Designing a minibinder for a PIN domain protein

A glutamate sits on a helix of our target, about one turn from a leucine and an isoleucine, placing a negative charge beside a hydrophobic patch. The target is a PIN domain-containing protein from the DPANN group, and the starting design is a 92-residue minibinder.

Target sequence: MDLVIDANILFAALIKKGKTEELLFKDNLHIFAPEFIFEEFEKYSSLILEKTERSKEEFEKLIEILRKRIKIISSEETEEYLIEAIKICPDKKDTDYFALALKMNCAIWSNDNTIKAKQNRIDIYSTEDLMKLI

Starting binder: MSKREKIVIQLKELLADFEREGGDSEEAQERFLKRLDEIFGGREDYFVEAMKILVKRKRFKNIRIQMLKKIKKLEDADDDDDDDFDFFFFKR

The two are predicted to dock like this:
Amino acid sequence: MDLVIDANILFAALIKKGKTEELLFKDNLHIFAPEFIFEEFEKYSSLILEKTERSKEEFEKLIEILRKRIKIISSEETEEYLIEAIKICPDKKDTDYFALALKMNCAIWSNDNTIKAKQNRIDIYSTEDLMKLI
Amino acid sequence: MSKREKIVIQLKELLADFEREGGDSEEAQERFLKRLDEIFGGREDYFVEAMKILVKRKRFKNIRIQMLKKIKKLEDADDDDDDDFDFFFFKR
Repeated sequence: MDLVIDANILFAALIKKGKTEELLFKDNLHIFAPEFIFEEFEKYSSLILEKTERSKEEFEKLIEILRKRIKIISSEETEEYLIEAIKICPDKKDTDYFALALKMNCAIWSNDNTIKAKQNRIDIYSTEDLMKLI
Repeated sequence: MSKREKIVIQLKELLADFEREGGDSEEAQERFLKRLDEIFGGREDYFVEAMKILVKRKRFKNIRIQMLKKIKKLEDADDDDDDDFDFFFFKR
């Protein structure tokens, strides 16, 4: 199953051990993200570190592993889907996630109820939804 | 001349001017975006927003591609592109 993740899915795994981390490493899930997801991580890294229940050592190892686990797709590769993504995306800041989901023809893994409620072009799977599907 | 036909002419002129000026100059980029915004009445438009992103990312080859696609779509003038709202949808 191919999935585009949003930044909050990455952050949830970095803050606490749990279902998000378990799902991210399932062999039958192929995890995609736009290239700027790690730029978003850098923007919020101090807040994530403040909130994390992980040791510094575990946190740093997890980031390194996740950088290899998540397949990063460049904005250049998704540009042909940009106009359609803008049309369907409820919030402009999510445009690159939607463009990638259109390119990959797959769902977005997100717990954001707004994007789930305000459009139906791209399937939005919560963490709870994924636990039921697999 | 329809609103759509006026837009096609303006987009063709805009693309020609942008390519003649060289799209890598900041002044040419500012003129391109200003004229593009004026063509669509200064309102938020999906195409205009995409072009702003492509200019910011310096994706000038893709700007040409998308401009030509937009022009061709408008020139092909299918009935679904009429400015009349989707009352077919409503009537059905």

That glutamate is target E79, and its hydrophobic neighbours are L82 and I83. Each variant makes a substitution in the parent, meaning the best binder so far. All structures and binding effects here come from computation, with nothing measured at the bench.

1. Is complex formation with the target favoured or disfavoured by K70→S? Result: Strongly favoured, the prediction says. The starting design, with lysine at this spot on helix 4, has no reliable placement on the target. With serine the binder finds one, and S70 just grazes target I83. A small, neutral side chain is probably easier to fit beside that isoleucine than a long, charged one. This variant becomes the parent.

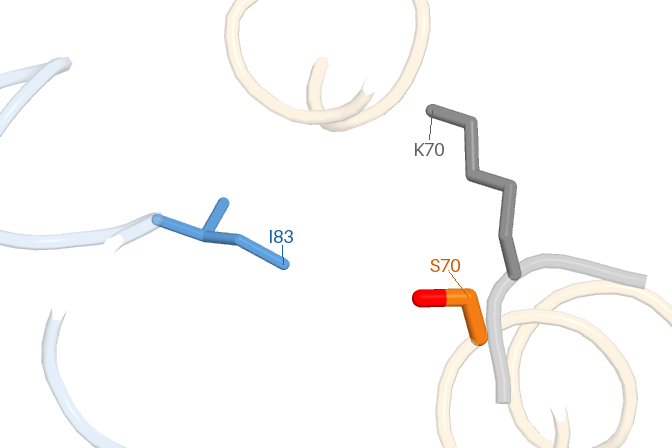
K70→S near target I83, with the old side chain in gray, the new one in orange and the target residue in blue. In every panel, a dashed line is a polar contact in that particular model; the text goes by what most predictions agree on, which may be fewer bonds.

2. Does F88→E render the binder less effective at binding the target? Result: Yes, it is predicted to be far less effective. Neither side chain at this helix 5 position keeps a contact with the target. Elsewhere, binder R57 loses its salt bridge to target E79 and binder R59 its hydrogen bond to target S75, although R59 gains a salt bridge to target E76 and binder N62 settles against E79. The harm seems indirect, perhaps through altered packing within the binder.

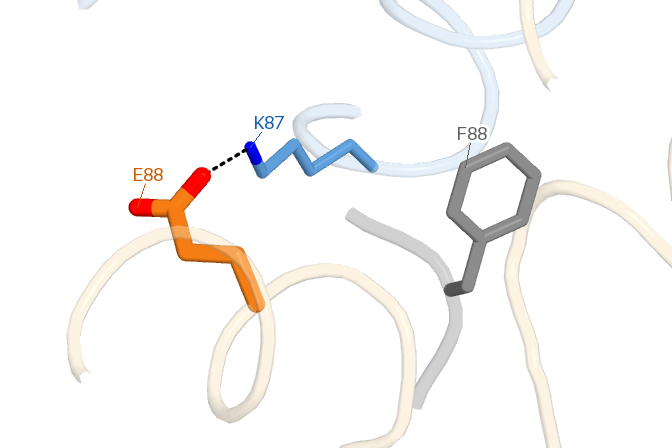
F88→E with target K87, the old binder laid onto the new pose.

3. Is the N62→H variant worth pursuing for binding? Result: No, it is expected to bind worse. N62, on binder helix 4, hydrogen-bonds to target E79, whereas histidine only rests against it. Binder R57 also loses its salt bridge to E79, and binder R59 trades its hydrogen bond to target S75 for a salt bridge to target E76. The compact amide appears to suit this polar cluster better than a ring.

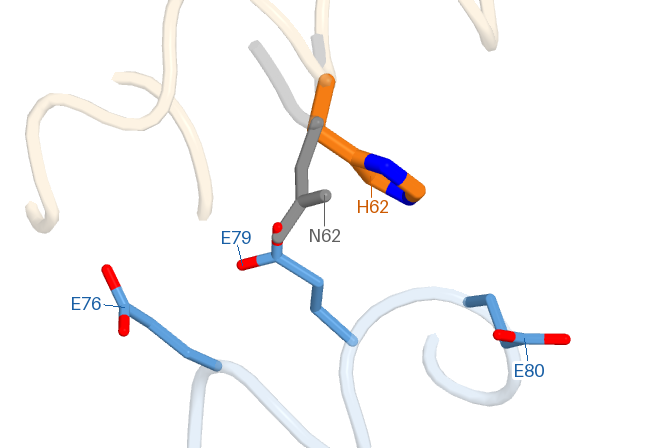
N62→H with target E76, E79 and E80.

4. Would F87→K be a step backward for this binder? Result: Yes, modelled binding worsens. This helix 5 position has no lasting contact with the target as either phenylalanine or lysine, so the contacts do not explain the decline.

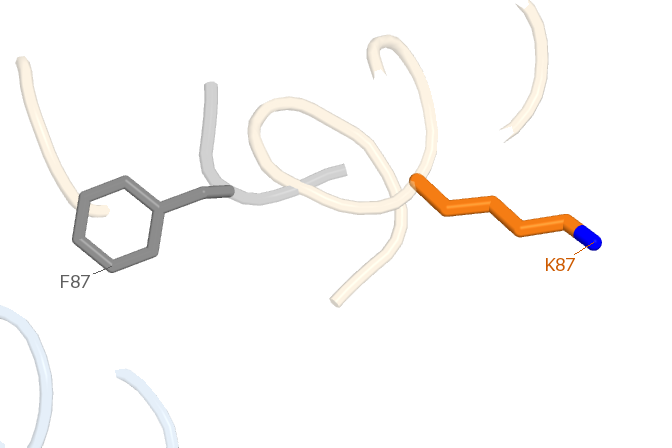
F87→K, the old binder laid onto the new pose, with no target residue near enough to draw.

5. How does K69→R affect the binder's recognition of the target? Result: Predicted recognition suffers badly. From helix 4, lysine and arginine alike only brush target E80. Binder N62 gains packing against target E79, but binder A50 loses contact with target I83, and the salt bridge from binder R57 to E79 disappears. The charge is unchanged, so arginine's bulkier tip may be nudging the interface out of alignment.

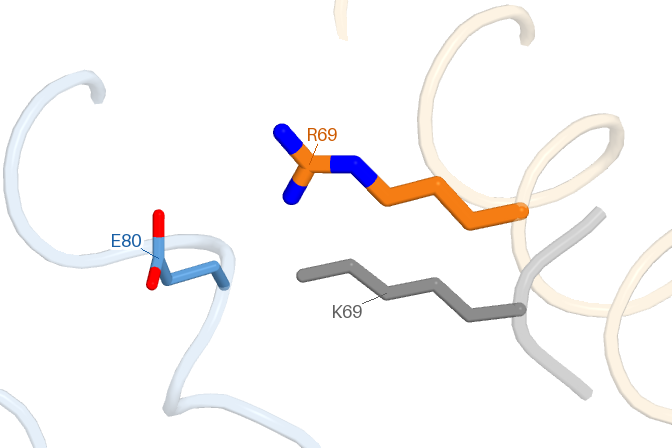
K69→R beside target E80.

6. How does binding shift, if at all, with A50→T? Result: It shifts sharply downward in the calculation. A50, on binder helix 3, nestles against target L82 and I83, and with threonine no dependable complex emerges. There is probably too little room for a branched, partly polar side chain, which is also less suited to a helix.

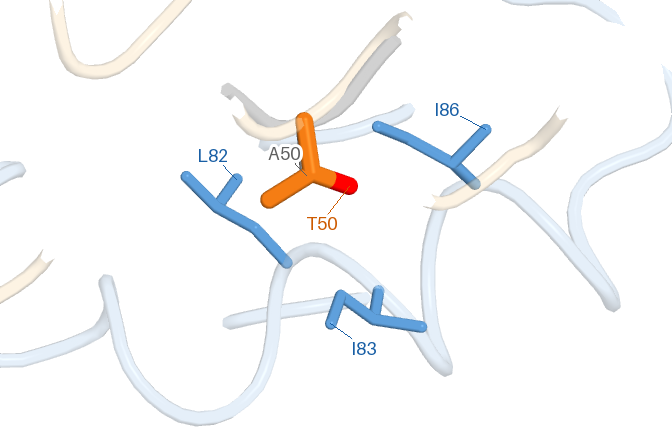
A50→T with target L82, I83 and I86.

7. Does K69→E favour or disfavour complex formation? Result: Formation is predicted to be disfavoured. The binder's lysine lightly touches target E80, while glutamate holds no contact. Repulsion between the acids is plausible, but since arginine also fares poorly here, positive charge alone cannot explain the preference for lysine.

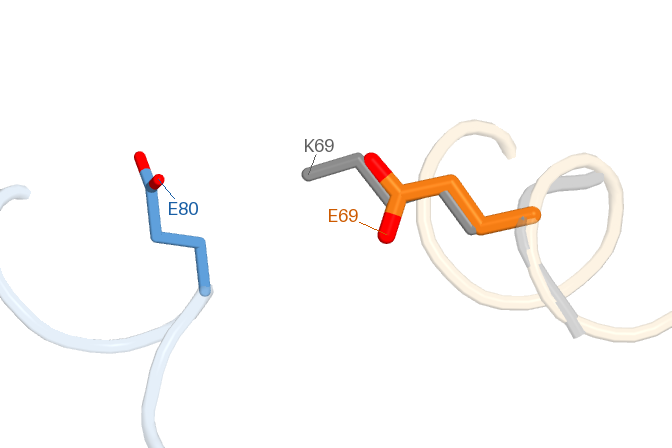
K69→E beside target E80.

8. Does Q66→M make the binder less effective? Result: Yes, much less effective in the model. Q66, on binder helix 4, skims target E79, E80 and I83, whereas methionine packs against I83 alone. Binder N62 gains packing on E79, but binder R57 loses its salt bridge to that glutamate and binder R59 stops packing against it. The added hydrophobic contact apparently cannot repay the disturbance around E79.

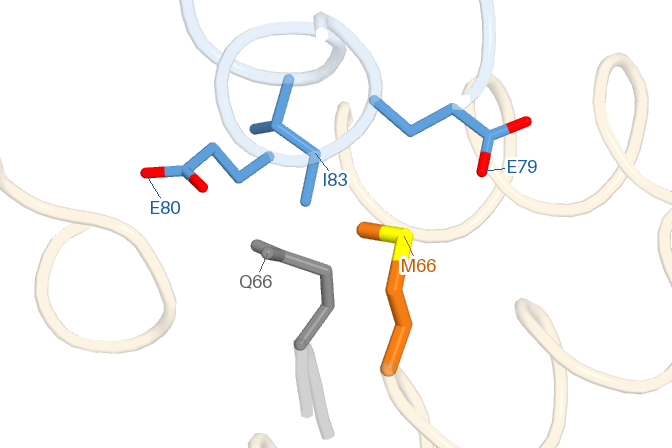
Q66→M with target E79, E80 and I83.

9. Is the E49→K variant worth pursuing? Result: No, its predicted binding is far worse. E49, on binder helix 3, lies against target I86, and the lysine variant has no clear docking position. Target K92 is nearby, so reversing the charge may turn an attraction into a repulsion.

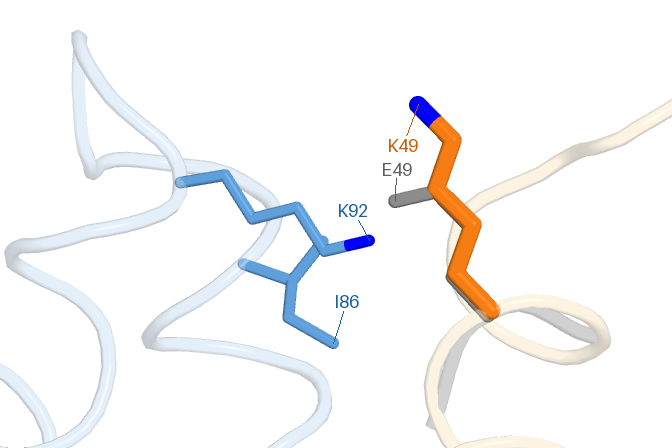
E49→K with target I86 and K92.

10. Would R57→I be a step backward? Result: Yes, computed binding worsens greatly. R57 reaches from binder helix 3 to form salt bridges with target E79 and D96. Isoleucine has neither the length nor the charge to do this, which likely explains why the variant cannot be placed on the target with confidence.

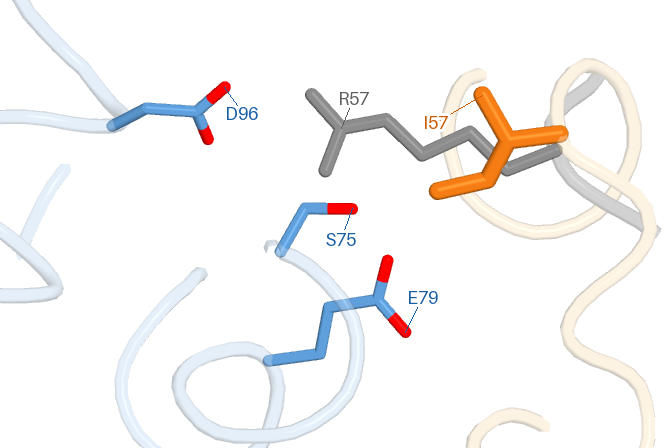
R57→I with target S75, E79 and D96, the variant laid onto the parent's pose.

11. What does S70→D do to recognition of the target? Result: Recognition is expected to suffer severely. The binder's serine sits at the edge of contact with target I83, and with aspartate the whole arrangement becomes uncertain. Lysine has the same problem, suggesting that a charge of either sign, or the extra bulk, is unwelcome beside this isoleucine.

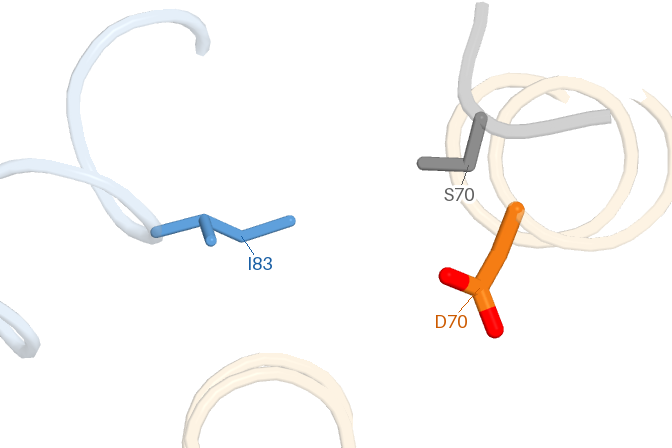
S70→D near target I83.

12. Which way does binding shift, if at all, with R59→D? Result: Predicted binding shifts steeply downward. From a binder loop, R59 hydrogen-bonds to target S75, lies against target E76 and E79, and forms a salt bridge with E79. The aspartate variant yields no convincing complex, probably because it offers a short, negative side chain to an already acidic surface.

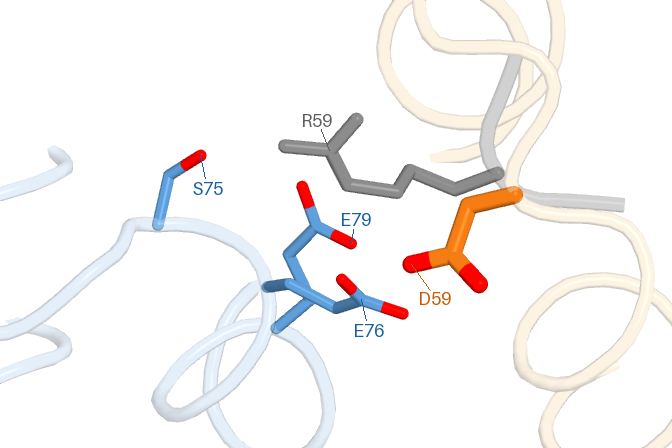
R59→D with target S75, E76 and E79, the variant laid onto the parent's pose.

13. Is complex formation favoured or disfavoured by Y46→Q? Result: Disfavoured, according to the model. Both side chains pack from helix 3 against target I86 and K87, and the variant adds a contact between binder F87 and target K87. Although the partners are retained, tyrosine's broad ring may cover their nonpolar surfaces better than glutamine can.

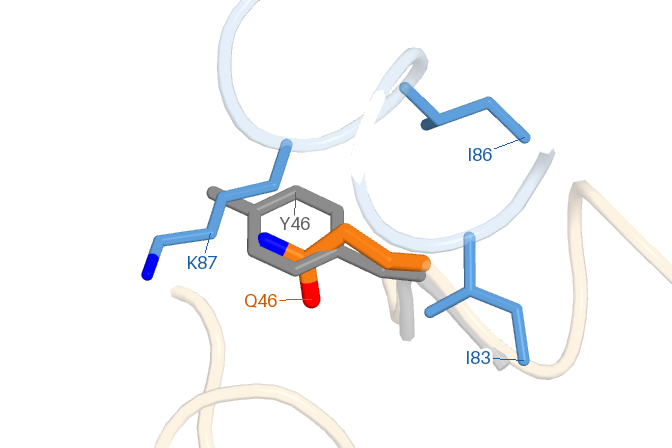
Y46→Q with target I83, I86 and K87.

14. Does E49→M leave the binder less effective? Result: Yes, far less effective by prediction. Methionine keeps the contact with target I86 and adds one with target K92, but binder R57 loses its salt bridge to target E79. Together with the lysine variant, this suggests that the negative charge at position 49 matters more than extra packing.

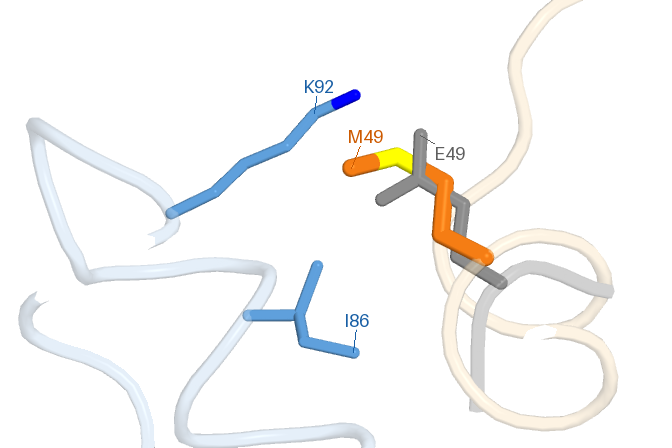
E49→M with target I86 and K92.

15. Is the Q66→N variant worth pursuing for binding? Result: Yes, it is predicted to bind far better. Where glutamine only skims target E79, E80 and I83, asparagine hydrogen-bonds to the backbone of E79 and packs against I83. Binder N62 also gains a hydrogen bond to the backbone of target E76 and packing against E79. Shortening the side chain by one carbon seems to position the amide better and let helix 4 sit more snugly. This variant, which keeps S70, becomes the parent.

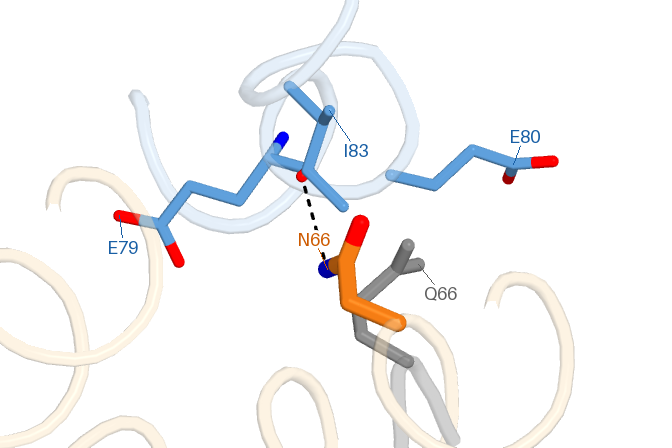
Q66→N with target E79, E80 and I83.

16. Would I65→E set this binder back? Result: Yes, expected binding worsens. I65, on binder helix 4, makes glancing contact with target E80, and glutamate keeps no regular contact at all. As at position 69, an acid near E80 may be repelled.

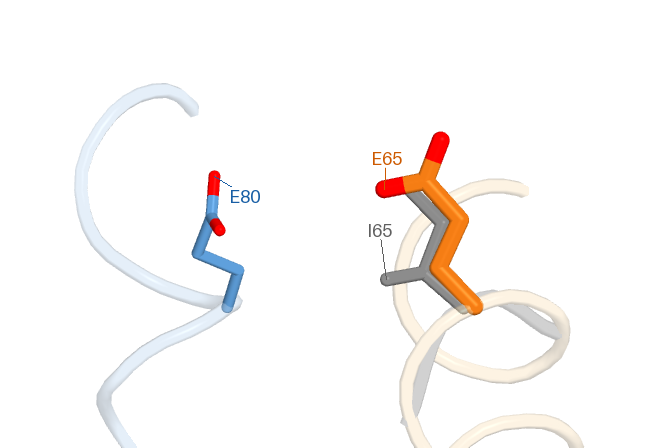
I65→E beside target E80.

17. What is the effect of L54→I on recognition? Result: Modelled recognition suffers greatly. L54, on binder helix 3, presses against target E79 and L82, while the isoleucine variant finds no well-defined binding position. The two residues are isomers, so shape is the likely cause: isoleucine branches closer to the backbone and may not fit the same space.

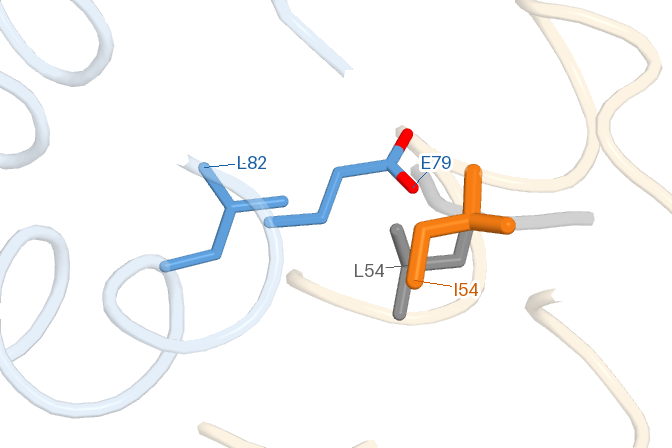
L54→I with target E79 and L82.

The best design overall is variant 15, which carries K70→S and Q66→N. It is predicted to bind far better than the starting design, and its interface is modelled with confidence.

Final binder: MSKREKIVIQLKELLADFEREGGDSEEAQERFLKRLDEIFGGREDYFVEAMKILVKRKRFKNIRINMLKSIKKLEDADDDDDDDFDFFFFKR

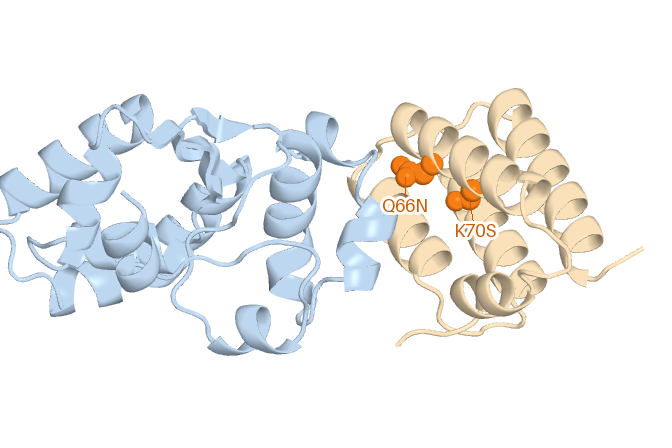
The final complex, with the target in pale blue, the binder in pale orange and the side chains changed by K70→S and Q66→N as orange spheres.

So what does this target want from a binder? Around target E79, the predictions favour arginines and short amides. In the final design, binder R57 forms salt bridges with target E79 and D96, while binder R59 pairs with target E76 and E79 and hydrogen-bonds to S75. Binder N62 hydrogen-bonds to the E79 side chain and the E76 backbone, and binder N66 to the E79 backbone.

Along target L82, I83 and I86, the predictions favour closely fitted packing from binder helix 3: an aromatic Y46, a small A50 and a leucine at 54, joined by F47 and I53, which no variant tests. At the margins, they favour a small, neutral residue at binder position 70 and a glutamate at 49, which forms a salt bridge with target K92 in the final design.

The same predictions argue against removing either arginine, placing binder acids near target E76, E79 or E80, putting a charge at position 70, or using side chains that branch near the backbone at 50 and 54. They also favour leaving binder K69, F87 and F88 alone, despite their slight or absent contact with the target. Above all, they favour protecting the salt bridge between binder R57 and target E79: every variant that loses it is predicted to bind worse, whatever contacts it gains.